The target is the UPF0102 protein OP10G_1711 from Fimbriimonadaceae.

Target sequence: MPNLRSVGRLAEDRAADFLIQEGFTIVTRRYKARHGELDLIALEGDLLVFVEVKERRKAGYVPEESIGDAKRRSLFLAGQQYLADVEEPEREVRFDLITIDADGLRHYRDILSE

Starting nanobody, numbered sequentially along the chain: QVQLVETGGGLVQPGGSLRLSCTASGFTARIYYMTWYRQAPGKQRELVAVIAVDTGNTNYTDSVRGRFTISRDNTKNMVYLQMNSLKPEDTAVYYCNVNRGKSWGQGTQVTVSS

This is the structural model for those sequences.
């Protein structure tokens, strides 16, 4: 039986394949930052998109509880570190969520915007 | 500080080919992706092609897909753009970039005219 890393990698592979089919370019996987990790970093045209991948075991589990306030802050800070690393601290970015469960894959755009 | 040098441009007839080269040096940050842009007179600079360093993924703007190929030399921090089946609409100054950074080279002129 695969460990949690093996299961997470399969979900990330499915998410990456989906994004490629949708016209995205996957730039980096599992970018490690001081405040967390970005699962996928992608480009949609010239737009930089940070993508969180969430796998759920049960169908019908509502995704609004998948990203809590602490995780949202961690994602934002990891994104800021990436932007500093590429010397573009004021670059516009988007954060997306991909969920995968027994019912399939869903892509939620712009999950950190108010 | 990053320095970018584009070469390989020239005058070519419609249907012809050119191979552009870009040498990138002076990096303080990790390279995640490299790009080609172009700018025709009186127009905004537009993305042409992208190659991700870690994943090898590539993508293209629709008007060049199937005709242009972006590639890189992993050992020399070089990126190339093979341009086939050139059209007058491809006439522009071509620029490379690293991580969509603020530094730009002088570019290389491509002119497609009979």

All structures and binding outcomes here are computer predictions, not measurements.

## Step 1: positions 57, 58 and 59

The edits, all in CDR2, are N to D at position 57, T to R at 58 and N to D at 59. The variant's predicted grip is far looser than before, and it has no reliable pose. In the parent, the best design so far, N57 hydrogen-bonds to the target's I26 backbone, N59 to its G23 backbone and T25, and T58 only grazes T25. Aspartate lacks asparagine's hydrogen-bond donor, which may matter, but the edits cannot be judged separately.

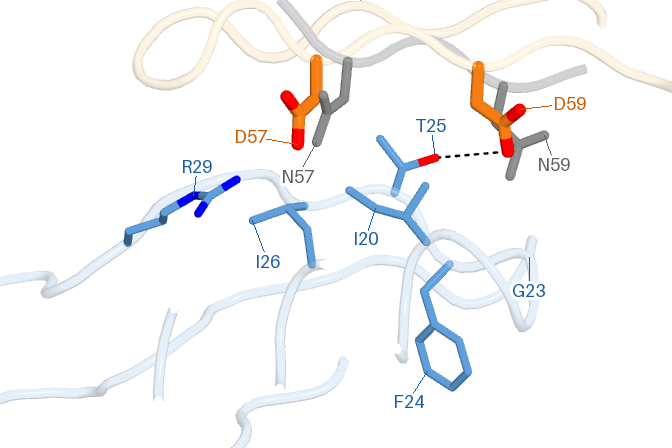
N to D at positions 57 and 59 near target G23, T25 and I26, with old side chains gray, new ones orange and target residues blue. In every panel, a dashed line is a polar contact in that particular model; the description keeps to bonds found in a majority of the models.

## Step 2: position 100

If you change R to W at position 100, in CDR3, predicted binding drops sharply. The parent's R100 forms a salt bridge with target D46 and lies against target R91, despite their like charges. The variant has no dependable pose, plausibly because a neutral ring cannot replace the salt bridge.

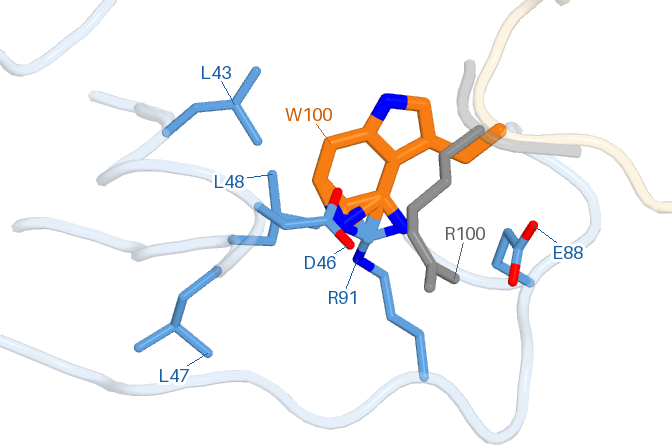
R to W at position 100, with target L43, D46, E88 and R91.

## Step 3: position 55

Once T to I at position 55 is introduced, modelled binding is about the same. This CDR2 residue trades a hydrogen bond to the target's I26 backbone for packing against V27, while still touching I26. Binder L47 also loses contact with target G45. The gains and losses seem to cancel, and the parent stays.

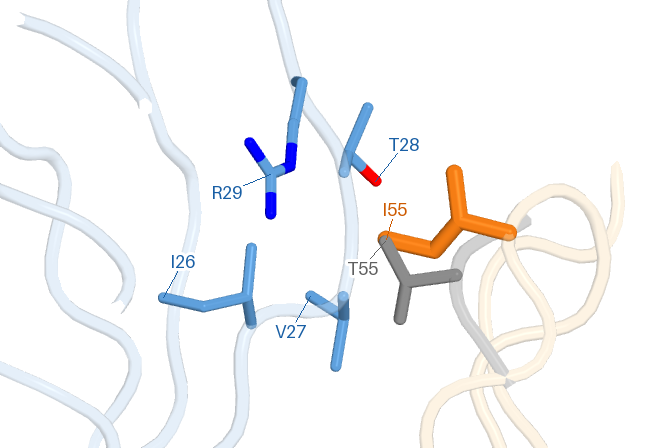
T to I at position 55, beside target I26 and V27.

## Step 4: position 33

Computed for Y to S at position 33, in CDR1: weaker binding. Y33 rests on target V27 and L43 and hydrogen-bonds to R91, whereas the short serine only brushes L43. Binder Y32 shifts from target Y82 toward V27 and E88, and binder A29 meets V86, but binder N59 loses its bond to T25 and N99 leaves V86. The rearrangement apparently cannot make up for the missing tyrosine.

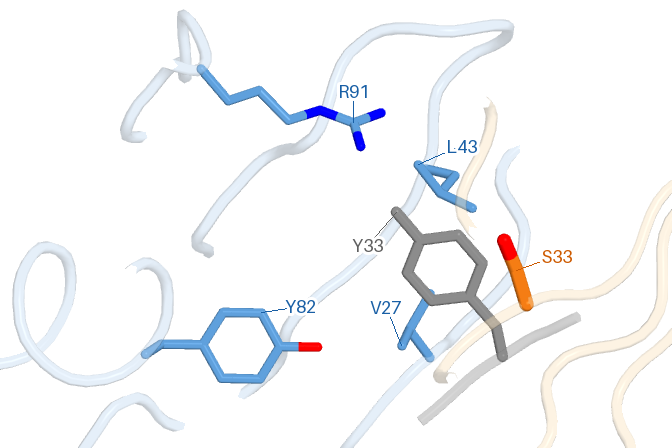
Y to S at position 33, with target V27, L43, Y82 and R91.

## Step 5: position 100

Changing R to Y at position 100 seems to hurt predicted binding badly, leaving no credible pose. Tyrosine can donate a hydrogen bond but, like tryptophan, offers target D46 no positive charge. Both results suggest that this site needs the ion pair more than an aromatic surface.

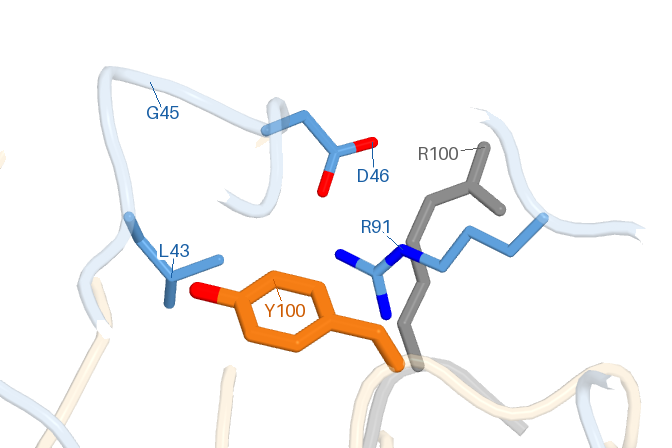
R to Y at position 100 near target D46 and R91, laid onto the parent's pose.

## Step 6: position 33

With Y to D at position 33 in place, predicted binding falls steeply and the pose becomes uncertain. Aspartate could in principle pair with target R91. However, it is probably too short, and it puts a charge where the ring covered the target's nonpolar V27 and L43.

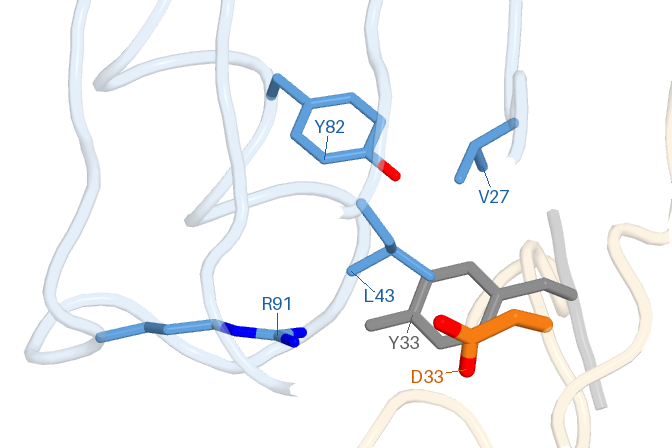
Y to D at position 33, with target V27, L43 and R91.

## Step 7: positions 57, 59 and 99

With N to T at position 57, N to H at 59 and N to S at 99, the predicted grip is much looser and no pose is trustworthy. The edits alter the CDR2 amides that bond to target G23, T25 and I26, and shorten the CDR3 residue lying on target V86. Any of these could be responsible.

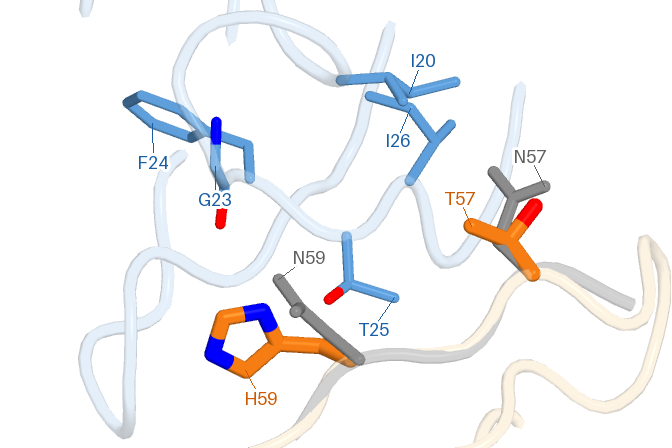
N to H at position 59 and N to T at 57 near target G23, T25 and I26, laid onto the parent's pose.

## Step 8: position 50

If you change V to Y at position 50, computed binding goes down a long way. The compact V50 of CDR2 sits against T25 on a target strand. The variant finds no convincing pose, perhaps because there is no room for a large ring.

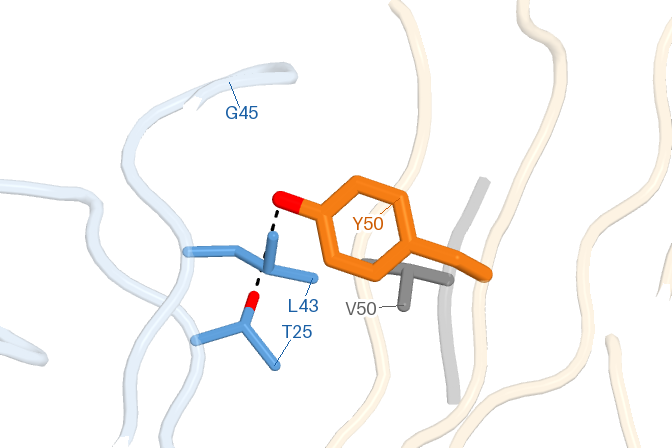
V to Y at position 50, with target T25, L43 and G45.

## Step 9: position 57

Once N to I at position 57 is introduced, the nanobody is predicted to bind neither appreciably tighter nor weaker, so the parent stays. The hydrogen bond to the target's I26 backbone disappears, and isoleucine only skims I20, T25 and I26. Binder T55 also stops packing against I26. The asparagine's bond thus looks dispensable.

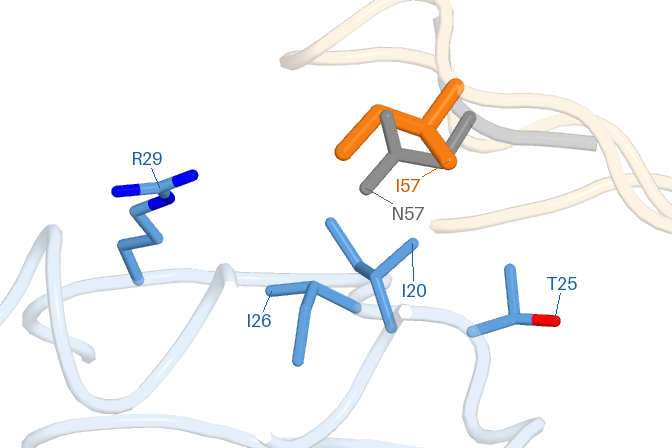
N to I at position 57, near target I20, T25 and I26.

## Step 10: position 59

Computed for N to D at position 59 alone: much weaker binding, without a reliable pose. N59 bonds to the target's G23 backbone and T25. Aspartate has nearly the same shape but cannot donate to a backbone carbonyl, a likely cause of the loss. This edit could by itself account for step 1.

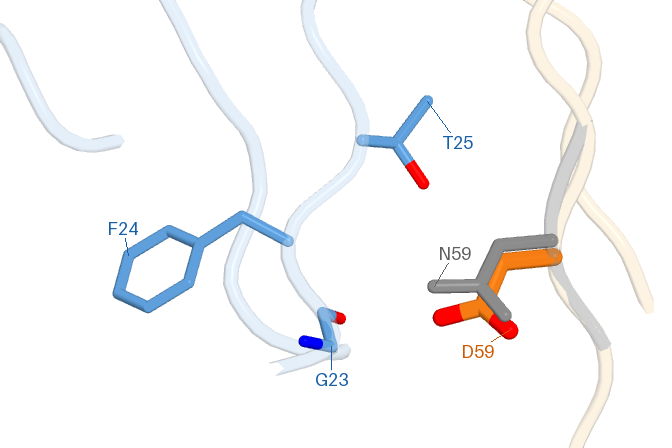
N to D at position 59, beside target G23, F24 and T25.

## Step 11: positions 33, 54 and 57

Changing Y to H at position 33, D to I at 54 and N to D at 57 seems very harmful to predicted binding, and no firm pose emerges. In the parent, D54 hardly reaches target V27 and T28, and N57's bond appears expendable. Losing Y33's contacts with target V27, L43 and R91 is therefore the natural suspect, though the edit is not isolated.

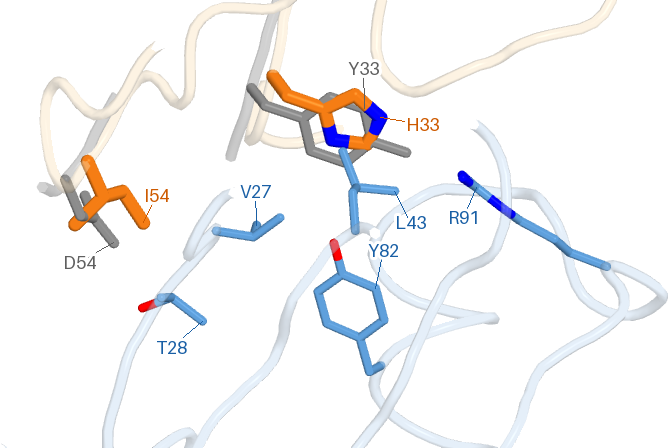
Y to H at position 33 and D to I at 54, with target V27, T28, L43 and R91.

## Step 12: positions 50, 55 and 99

With V to G at position 50, T to N at 55 and N to S at 99 in place, modelled binding falls heavily and the pose is unresolved. Glycine removes the side chain covering target T25, while the other edits alter residues touching target I26 and V86. Lost packing is a reasonable guess, with no single edit to blame.

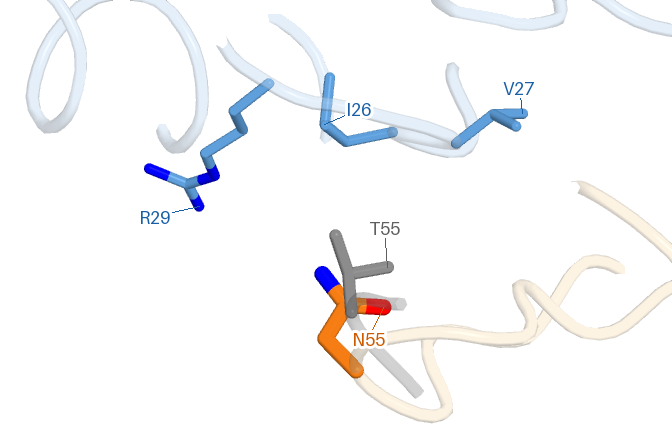
T to N at position 55 near target I26 and V27, laid onto the parent's pose.

## Step 13: position 54

With D to E at position 54, in CDR2, the predicted grip is tighter than before. Aspartate only grazes target V27 and T28, while glutamate packs against the target's T28. The charge is unchanged, so the extra reach probably supplies the gain. This variant becomes the parent.

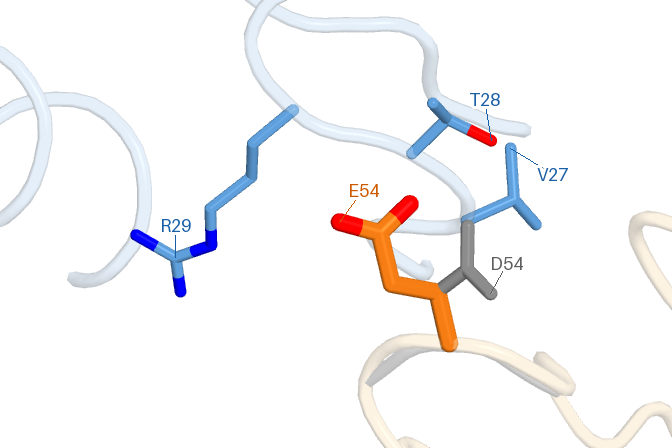
D to E at position 54, with target V27, T28 and R29.

## Step 14: positions 52, 57 and 101

If you change A to T at position 52, N to R at 57 and G to N at 101, predicted binding goes up. Position 57, which in the current parent lies against target T25, now reaches the helix residue I20, although it nears the like-charged target R29. T52 touches target V27 more lightly than alanine does, and position 101 still only brushes target E88.

Elsewhere, binder Y32 gains packing on V27, E54 gains a hydrogen bond to target T28, and T55 loses its bond to the I26 backbone. The benefit may come from this resettling as much as from any one side chain. All three edits are carried forward.

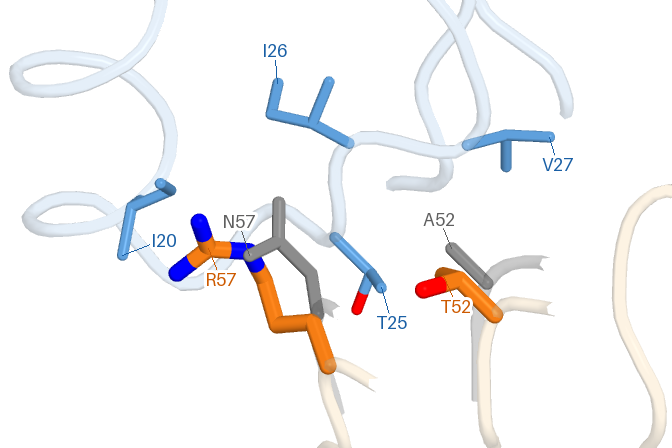
N to R at position 57 and A to T at 52, with target I20, T25, I26 and V27.

## Step 15: positions 28, 52 and 57

Once T to V at position 28, T to N at 52 and R to Y at 57 are introduced, the nanobody is predicted to bind far more weakly, with no dependable pose. Valine lacks the hydroxyl through which binder T28, in CDR1, bonds to target E87. The other edits replace R57 on target I20 and the lightly engaged T52, so the cause remains open.

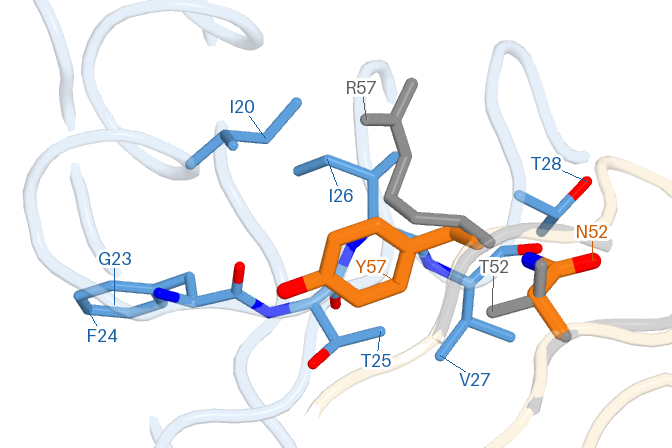
R to Y at position 57 and T to N at 52 near target I20, T25 and V27, laid onto the parent's pose.

## Step 16: position 29

Computed for A to R at position 29, in CDR1: much weaker binding. Alanine nestles against target V86 and E87. Arginine forms salt bridges with target D85 and E87 but leaves V86, while binder Y32 loses V27 and E54 loses its bond to target T28. The long side chain may disturb a close fit that is worth more than the new ion pairs.

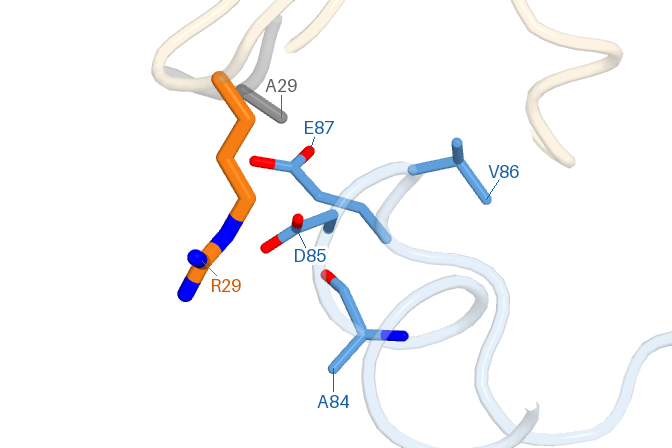
A to R at position 29, beside target D85, V86 and E87.

## Step 17: position 102

Changing K to S at position 102, in CDR3, seems to help predicted binding. Lysine lies against target E88 and bonds to it through the backbone, but forms no salt bridge. Serine keeps the backbone bond and adds a side-chain hydrogen bond, suggesting that a short hydroxyl is better placed here than a flexible charge. This variant becomes the parent.

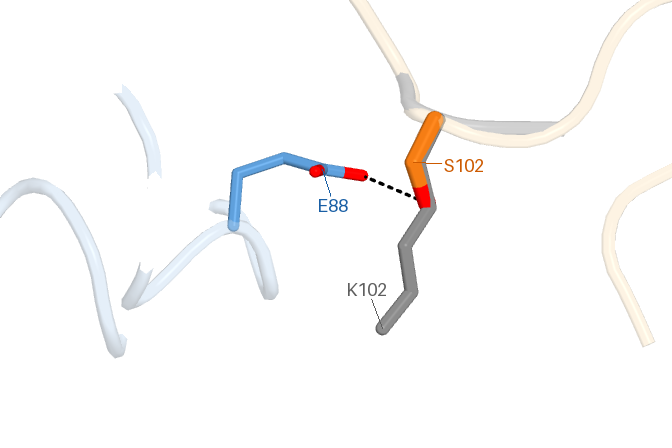
K to S at position 102, beside target E88.

## Step 18: position 33

With Y to F at position 33 in place, predicted binding falls sharply and the pose is no longer reliable. Phenylalanine keeps the ring that covers target V27 and L43 but lacks the hydroxyl that bonds to R91. Together with the serine result, this suggests that ring and hydroxyl are both needed. The contacts do not explain why serine, in an earlier parent, costs less.

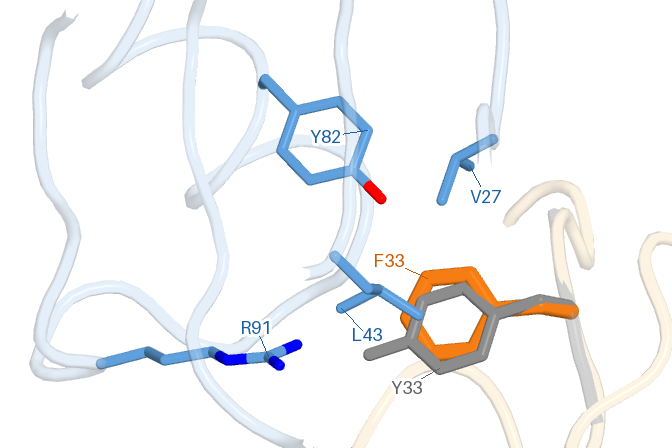
Y to F at position 33 near target V27, L43 and R91, laid onto the parent's pose.

## Step 19: positions 28, 59 and 99

With T to H at position 28, N to D at 59 and N to K at 99, the predicted grip is far looser, with no credible pose. The edit at 59 is already damaging alone in step 10 and may suffice here. Replacing binder T28's bond to target E87, or putting lysine near target V86 and R91, could add to the loss.

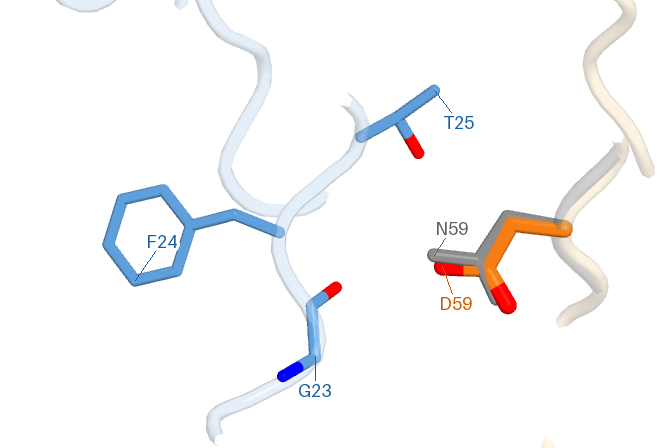
N to D at position 59 near target G23, F24 and T25, laid onto the parent's pose.

## The resulting design

The best design is the step 17 variant, which has a confidently modelled interface and is predicted to bind far better than the start. It carries A to T at position 52, D to E at 54, N to R at 57, G to N at 101 and K to S at 102.

Final sequence: QVQLVETGGGLVQPGGSLRLSCTASGFTARIYYMTWYRQAPGKQRELVAVITVETGRTNYTDSVRGRFTISRDNTKNMVYLQMNSLKPEDTAVYYCNVNRNSSWGQGTQVTVSS

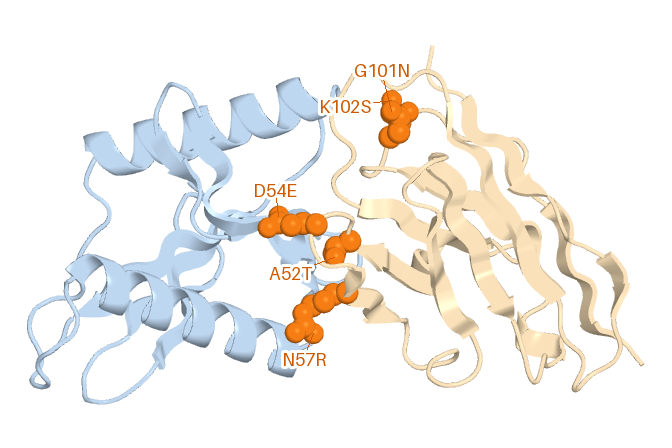
The final complex, with the target pale blue, the binder pale orange and side chains that differ from the start as orange spheres.

## What the target wants

The predictions favor keeping three binder residues above all. Y33 covers target V27 and L43 while bonding to R91, N59 supplies a neutral amide to target G23 and T25, and R100 pairs its positive charge with target D46. They also favor compact side chains at binder positions 29 and 50, a glutamate at 54 long enough to reach target T28, and a serine at 102 bonding to target E88. Positions 55 and 57 tolerate isoleucine, while T52, R57 and N101 are supported only as a group.

Other contacts in the final model are not tested individually. Binder Y32 lies on target V27, T28, Y82 and V86, and binder N99 on V86. Binder T28 bonds to target E87, and framework Y37 and L47 meet target D46 and G45.

The predictions argue against replacing Y33, even with phenylalanine, and against aspartate at 59, aromatics at 50 or 100, and arginine at 29. A nearby acidic patch on the target is not reason enough to add a long, positive side chain where a small one already fits.